# Side-chain chemistry at a minibinder interface with Mfer_0534

A surface that mixes exposed hydrophobic side chains, backbone polar groups and charged residues sets a binder a chemical problem: it must cover the first without depriving the others of hydrogen-bond partners. Such a site, on the RCK N-terminal domain of the uncharacterized protein Mfer_0534 from Methanothermus fervidus, was the target of a 92-residue minibinder. Every structure and binding outcome here came from prediction, not measurement.

Target sequence: KNHFILCGFGRVGSTAFKELKKRKQKVVIIEKNKDLVETELWSDPNIIAIPGDATKENVLRYAGIERAKCIIIATGSDVDNLFITIEAKELNPKIWIVARASERENISRLKKAGANRIIS

Starting binder: MTKEEAKEILRKYIKSKDYDELDEDTKTAFKALEAFLDGDEEKARELYEKIAEKHGNPVYFFIKALNVLVKAGLFSLDEGFELYDAFMKAVR

In silico complex, binder last:
Amino acid sequence: KNHFILCGFGRVGSTAFKELKKRKQKVVIIEKNKDLVETELWSDPNIIAIPGDATKENVLRYAGIERAKCIIIATGSDVDNLFITIEAKELNPKIWIVARASERENISRLKKAGANRIIS
Amino acid sequence: MTKEEAKEILRKYIKSKDYDELDEDTKTAFKALEAFLDGDEEKARELYEKIAEKHGNPVYFFIKALNVLVKAGLFSLDEGFELYDAFMKAVR
Repeated sequence: KNHFILCGFGRVGSTAFKELKKRKQKVVIIEKNKDLVETELWSDPNIIAIPGDATKENVLRYAGIERAKCIIIATGSDVDNLFITIEAKELNPKIWIVARASERENISRLKKAGANRIIS
Repeated sequence: MTKEEAKEILRKYIKSKDYDELDEDTKTAFKALEAFLDGDEEKARELYEKIAEKHGNPVYFFIKALNVLVKAGLFSLDEGFELYDAFMKAVR
């Protein structure tokens, strides 16, 4: 009920993580690049990182989406981010969604899908 | 992986030095998973609720416990998913 899910640990995702850590939030990271997870994230015993594809329902459920307060969707793919937004809203209608849009045309699509805030 | 194989892995890990260094809530999550694999769903539910009373969100500690087993190479990611899903169905 009180943890964040962070999808994508690239430039945007890592910046978001630093802010969440500064604010002492519980965070579960989903990152599909297994090498990045193993070399950068799992070296810290206090980080929970799932090497998986956040577009997959079972991965979102394993990250605790049904009980999470907020999901920050920060992958490098606007198409994936839109899909994850749709799935997140279906799995938890009350979740607060922050979604990244790389292309301006996708901002309205993400809002229609249920994103509460857009990061450009 | 069979239920008996998962149970043996958990039991060995719970006896390890690495387990002893975990926070108490993650340890409680491990004990709940062990009870579940033993077929003691009542005990598993009790321990789940113990974490819920303290933190409000017990799920985080179960994800952390399973992530520990995956990091250690003791479970595959899919095996972690399967145990997590089965456990959550039993306690909720």

The binder met the target mainly through helices 5 and 6 and the loop preceding helix 5. Each mutant was made from, and compared with, the best design so far, termed the template. All mutations were in the binder.

## 1. p.Asn57Glu/p.Asn67Tyr/p.Leu77Val

Loop residue Asn57 hydrogen-bonded to target Asn2 and His3. Asn67, in helix 5, touched target Ile48 and bonded to the Ala49 backbone, while Leu77, in helix 6, met target Pro51 and Tyr62. The mutations were expected to weaken the complex greatly. No reliable binding arrangement emerged, leaving the cause unresolved.

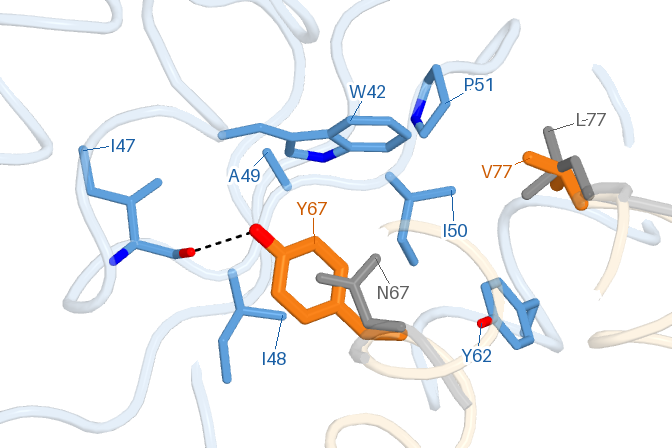
The p.Asn67Tyr/p.Leu77Val sites near target Ile48, Ala49, Pro51 and Tyr62, with old side chains gray, new ones orange and target residues blue. Each close-up shows one of several predicted models, with close polar atoms joined by dashes; the text goes by what most predictions agree on, which may be fewer bonds.

## 2. p.His55Ser/p.Asn57Asp

In the binder loop, His55 grazed target Lys26, and Asn57 bonded to target Asn2 and His3. This mutant far outperformed the template in predicted binding and replaced it. Ser55 remained peripheral, whereas Asp57 bonded to both the backbone and side chain of target His3. The loop may have been better anchored, but neither mutation could be credited alone.

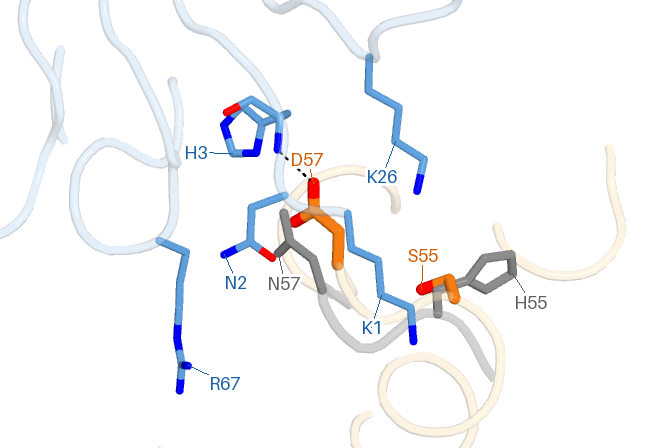
The p.His55Ser/p.Asn57Asp sites beside target Lys1, Asn2, His3 and Lys26.

## 3. p.Tyr60Arg/p.Leu66Phe

On helix 5, Tyr60 lay against target His3, Lys26, Val28 and Ile48, and Leu66 against target Tyr62. The pair sharply lowered predicted affinity. The binder could not be placed with confidence; arginine may have suited the partly hydrophobic patch poorly, or phenylalanine may have crowded target Tyr62.

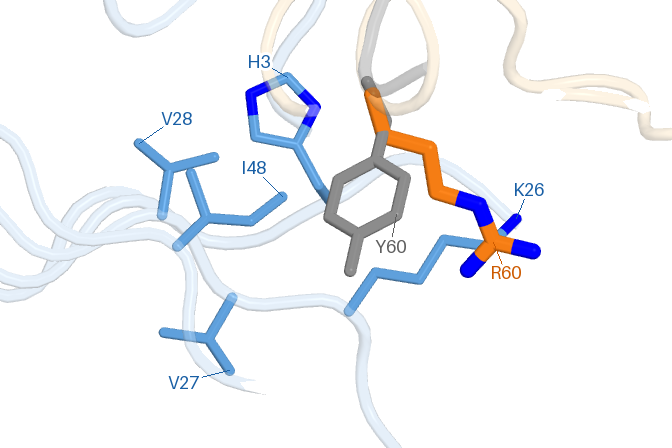
The p.Tyr60Arg mutation laid onto the template's pose, near target His3, Lys26, Val28 and Ile48.

## 4. p.Val59Trp/p.Tyr84Gln

Binder Val59, in helix 5, touched target Arg67. Tyr84, in helix 6, met target Tyr62 and bonded to the Arg61 backbone. Modelling indicated that the mutations diminished binding. Trp59 additionally reached target Gly64 and Glu66, and Gln84 bonded to the target Tyr62 backbone, but binder Leu77 left target Pro51. The new contacts perhaps failed to offset a lost aromatic ring or shifted packing.

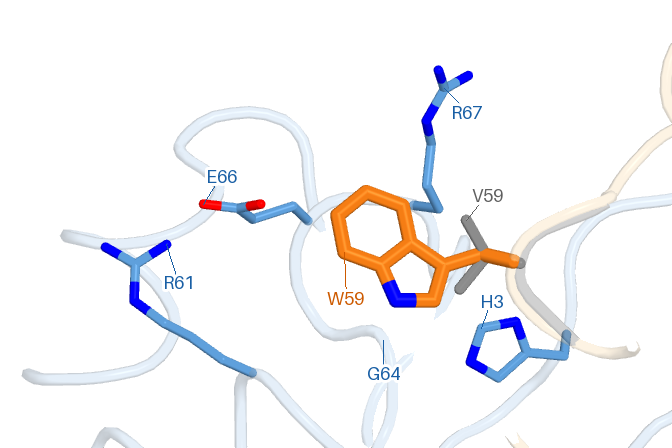
The p.Val59Trp site with target Gly64, Glu66 and Arg67.

## 5. p.Gly56Glu/p.Phe61Tyr/p.Phe81Ile

Loop residue Gly56 skirted target Lys1 and Asn2, Phe61 in helix 5 touched target Lys26, and Phe81 in helix 6 covered target Asn58, Val59 and Tyr62. After these mutations the binder was predicted to hold on more tightly, and it became the template.

The Glu56 backbone bonded to target Arg67, Tyr61 bonded to target Lys26, and Ile81 retained target Asn58 and Tyr62. Binder Lys71 also gained a bond to the target Trp42 backbone, although Leu77 lost target Pro51. The added hydrogen bonds or the smaller side chain at position 81 could have explained the gain.

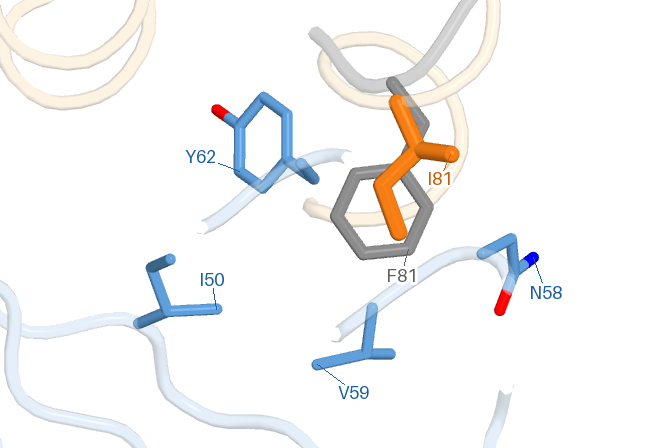
The p.Phe81Ile site facing target Asn58, Val59 and Tyr62.

## 6. p.Lys64Arg/p.Ile81Phe

Lys64, in helix 5, rested on target Ile48, and Ile81 on target Asn58 and Tyr62. Following the mutations, the modelled complex was less stable. Arg64 kept the same partner, Phe81 regained target Val59, and binder Asn67 recovered its bond to target Ala49. However, the Tyr61 bond to target Lys26 and a salt bridge from binder Asp85 to target Arg61 disappeared, possibly outweighing those additions.

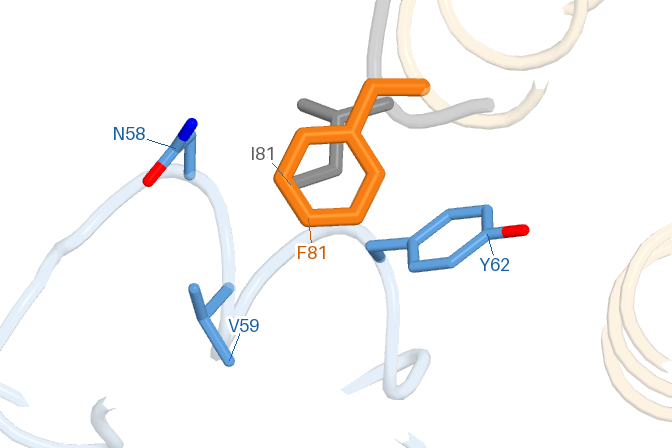
The p.Ile81Phe site with target Asn58, Val59 and Tyr62.

## 7. p.Tyr60Trp/p.Ile81Tyr

Tyr60 occupied the patch around target Val28 and Ile48, while Ile81 adjoined target Asn58 and Tyr62. The mutations were expected to weaken the complex. The larger rings added target Val27 and Val59, respectively, but binder Ile63 lost target Val28 and Tyr62, and Tyr61 lost its bond to target Lys26. Extra bulk may have lifted helix 5 from the surface.

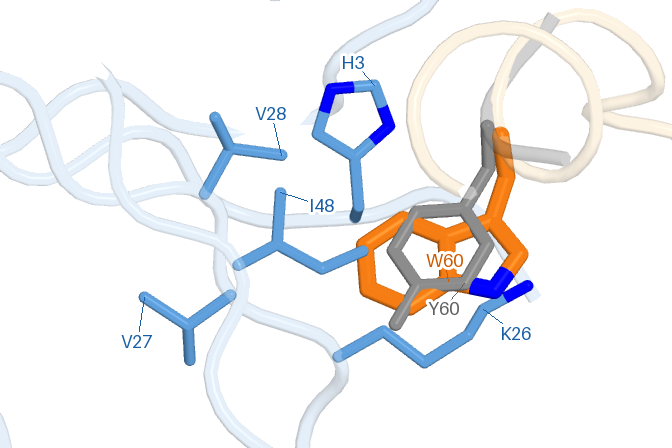
The p.Tyr60Trp site among target His3, Lys26, Val27, Val28 and Ile48.

## 8. p.Ile63Trp

Ile63, in helix 5, sat between target Val28, Tyr62 and Ala63. Predicted binding fell far below that of the template. No dependable complex was obtained, suggesting that the space could not accommodate an indole ring.

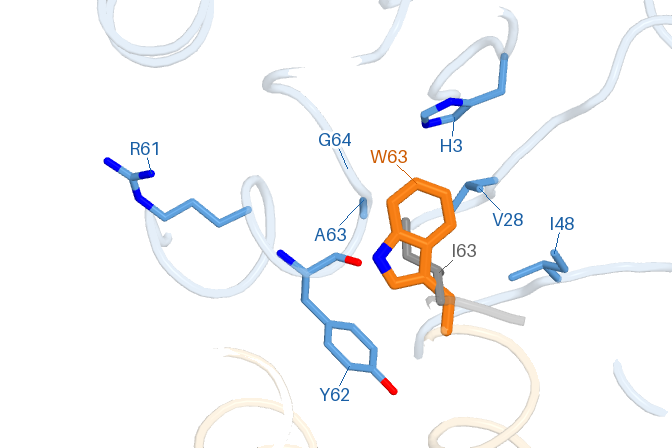
The p.Ile63Trp site near target Val28, Tyr62 and Ala63.

## 9. p.Asp57Ser/p.Val59Tyr

Asp57 hydrogen-bonded to target His3, and binder Val59 touched target Arg67. The pair greatly lowered computed affinity. Ser57 retained only its contact with target Asn2; Tyr59 still met target Arg67, but the binder Glu56 backbone no longer bonded to it. Serine may have been too short to anchor the loop, or tyrosine bulky enough to displace it.

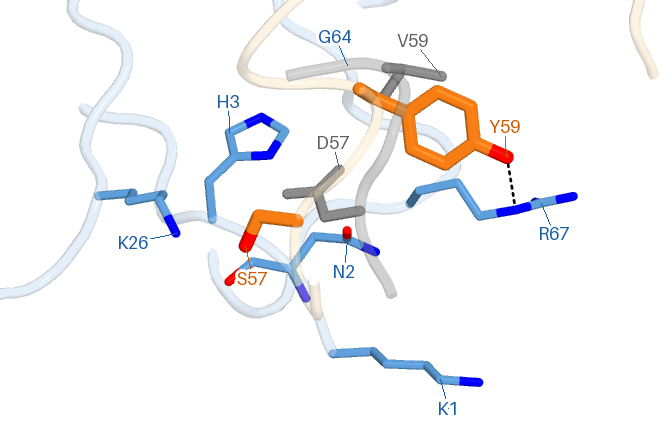
The p.Asp57Ser/p.Val59Tyr sites beside target Asn2, His3 and Arg67.

## 10. p.Asp57Asn

Asp57 engaged both the backbone and side chain of target His3. The reversion was estimated to leave binding essentially unchanged, and the template kept aspartate. Asn57 lost the backbone bond but preserved the side-chain one. Negative charge thus seemed dispensable here, raising the possibility that Ser55 had contributed to the gain in mutant 2.

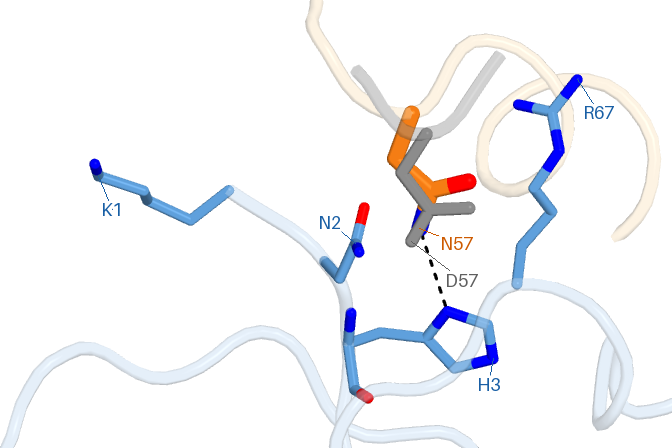
The p.Asp57Asn site with target Asn2 and His3.

## 11. p.Pro58Glu/p.Asn67Ile/p.Asp85Tyr

Pro58, at the start of helix 5, touched target Arg67; Asn67 touched target Ile48; and Asp85, in helix 6, paired with target Arg61. The mutant was predicted to hold on far more loosely. Glu58 formed a salt bridge with target Arg67, Ile67 met target Ile50 and Tyr62, and Tyr85 exchanged the charge pair for packing and a bond to the target Asn58 backbone. Binder Glu56 and Asp57 lost their hydrogen bonds to the target, perhaps because the rigid proline had positioned the loop.

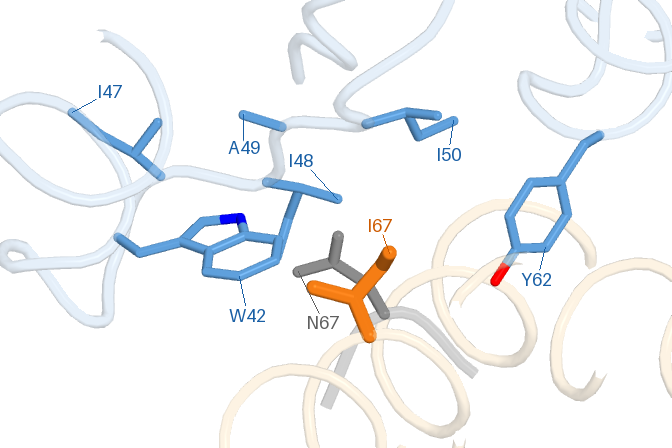
The p.Asn67Ile site near target Ile48, Ile50 and Tyr62.

## 12. p.Val59Trp

Binder Val59 lay against target Arg67. Following its replacement alone, the modelled complex was much less stable. Trp59 kept that contact, but binder Glu56, Tyr61 and Asp85 lost their polar links to target Arg67, Lys26 and Arg61, respectively. Such dispersed losses suggested that the large ring shifted the whole binder.

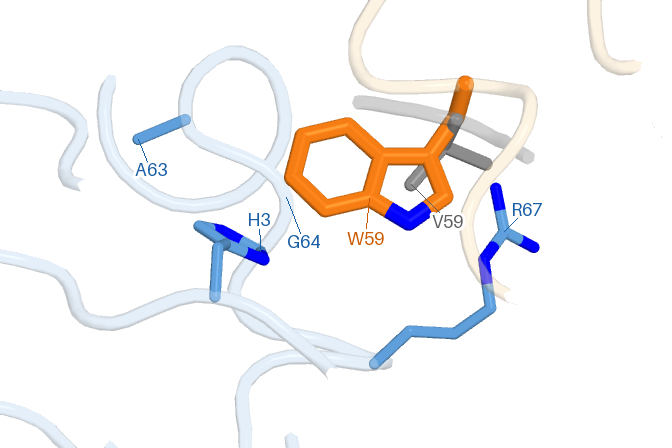
The p.Val59Trp site beside target His3, Gly64 and Arg67.

## 13. p.Asn67Gln/p.Lys71Tyr/p.Ile81Phe

Asn67 touched target Ile48, Lys71 in helix 5 lay on and bonded to target Trp42, and Ile81 met target Asn58 and Tyr62. The combination was expected to weaken the complex severely. Gln67 bonded to target Ala49 and Tyr62, and Tyr71 to the backbone of target Ile47 and Ala49. As in mutant 6, which also carried Phe81, the links from binder Tyr61 and Asp85 vanished, which may have cost more than the new bonds supplied.

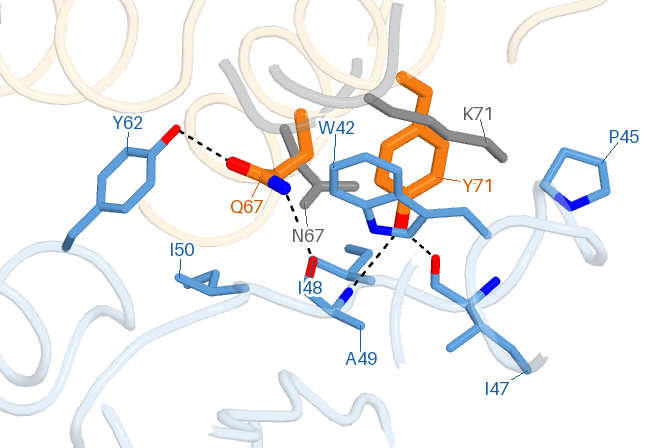
The p.Asn67Gln/p.Lys71Tyr sites with target Trp42, Ile47, Ala49 and Tyr62.

## 14. p.Leu66Arg

Leu66 made hydrophobic contact with target Tyr62. In predicted binding, this mutant greatly underperformed the template. Arg66 still touched that tyrosine and bonded to its backbone, but binder Ile63 lost contact with it. A charged group was probably costly beside this nonpolar cluster.

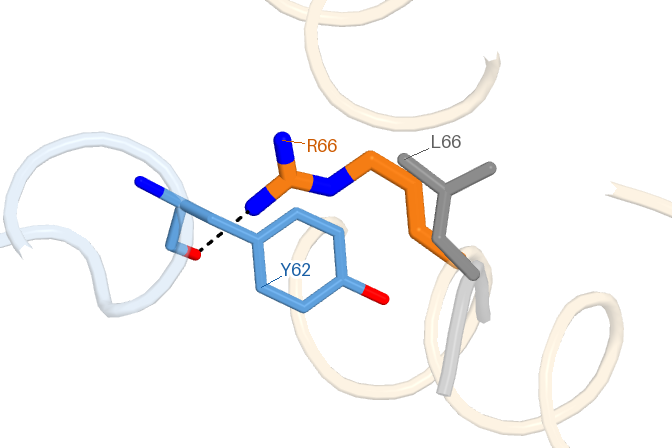
The p.Leu66Arg site against target Tyr62.

## 15. p.Ile63Tyr

Ile63 bridged target Val28, Tyr62 and Ala63. Tyrosine lowered predicted affinity drastically, leaving no trustworthy bound geometry. Together with mutant 8, this suggested a space too confined for large aromatic side chains.

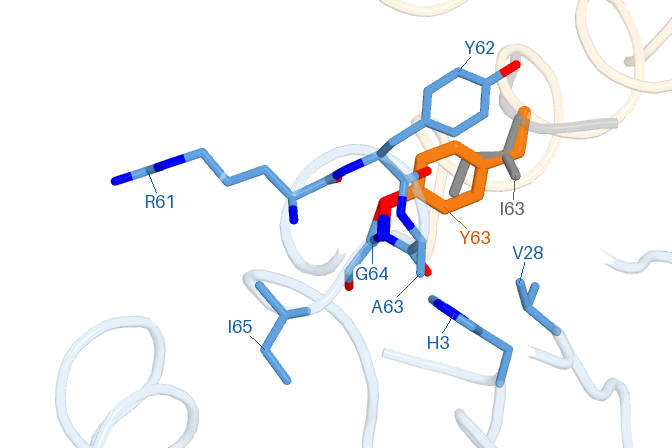
The p.Ile63Tyr site among target Val28, Tyr62 and Ala63.

## 16. p.Asn67Gln

In the template, Asn67 touched only target Ile48. Modelling indicated that glutamine boosted binding, and the mutation was carried forward. Gln67 lay against target Ile48, Ile50 and Tyr62, bonding to the Ala49 backbone and to Tyr62. The extra methylene probably let the amide reach both partners while covering more hydrophobic surface. The predicted loss in mutant 13 therefore appeared to depend on Tyr71, Phe81 or both.

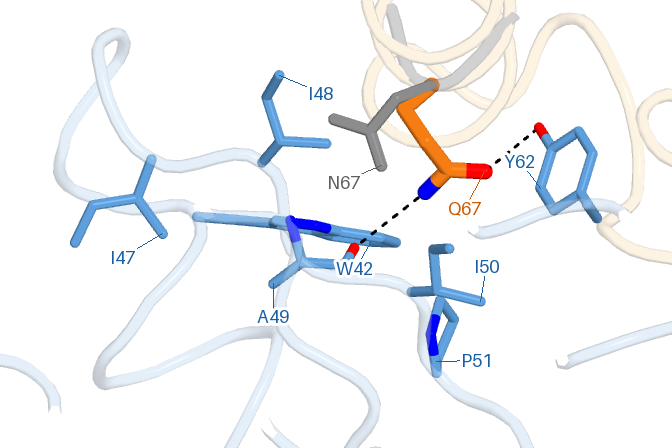
The p.Asn67Gln site with target Ile48, Ala49, Ile50 and Tyr62.

## 17. p.Tyr60Trp/p.Tyr84Val

Tyr60 contacted target His3, Lys26, Val28 and Ile48, and Tyr84 flanked target Tyr62. After the mutations, the binder was predicted to hold on much more loosely. Its placement was uncertain, so contacts offered no explanation; crowding at position 60 and lost packing at 84 were both plausible.

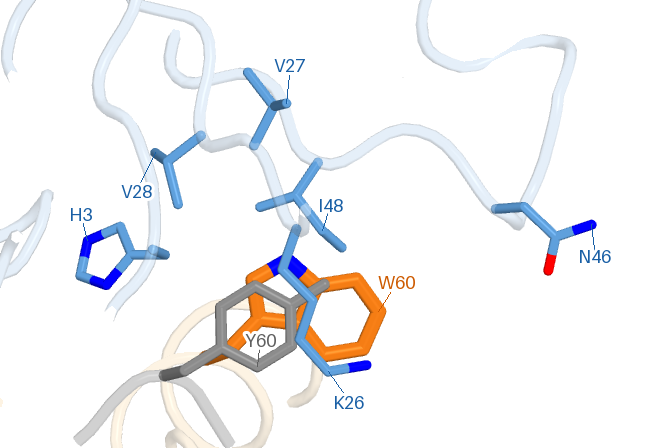
The p.Tyr60Trp site near target His3, Lys26, Val28 and Ile48.

## 18. p.Tyr60Asp

The Tyr60 ring covered target Val28 and Ile48, alongside His3 and Lys26. Following the mutation, the computed complex was far less stable and had no well-defined arrangement. A short carboxylate presumably could not replace the ring's packing, even near a lysine.

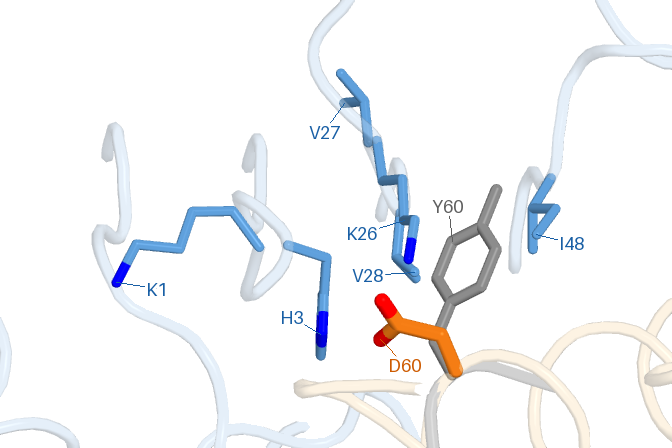
The p.Tyr60Asp mutation laid onto the template's pose, near target His3, Lys26, Val28 and Ile48.

## The final design and the preferences of the site

Mutant 16 was the best design, with predicted binding far stronger than that of the starting binder and a confidently modelled interface. It carried p.His55Ser/p.Gly56Glu/p.Asn57Asp/p.Phe61Tyr/p.Asn67Gln/p.Phe81Ile.

Final binder: MTKEEAKEILRKYIKSKDYDELDEDTKTAFKALEAFLDGDEEKARELYEKIAEKSEDPVYYFIKALQVLVKAGLFSLDEGIELYDAFMKAVR

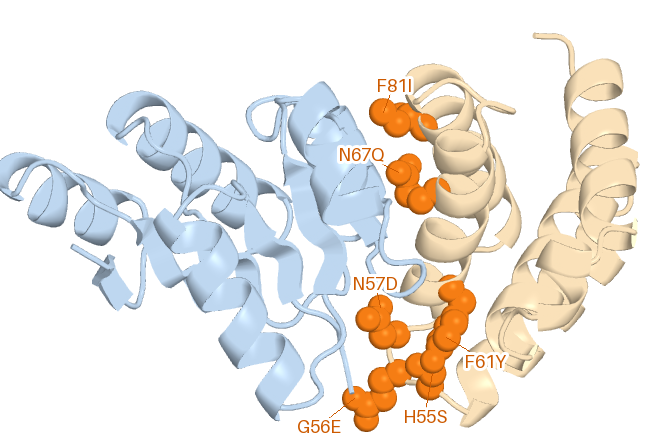
The final complex, with the target pale blue, the binder pale orange and side chains differing from the start as orange spheres.

The predictions favored a closely fitted hydrophobic face on binder helix 5: tyrosine at 60 over target Val28 and Ile48, isoleucine at 63, and leucine at 66 against target Tyr62. Glutamine at 67, joining the target Ala49 backbone to Tyr62, gave the only improvement traced to a single mutation. In the binder loop, either aspartate or asparagine at 57 served to bond target His3. On less direct evidence, the predictions also favored binder Ile81 and Tyr84 around target Tyr62, Lys71 at target Trp42, and Asp85 opposite target Arg61.

They disfavored large aromatics at binder positions 59 and 63, charge at 60 and 66 and, in combined mutants, tryptophan at 60 or a ring at 81. Added contacts were generally poor compensation when existing packing or the polar links at the rim were lost.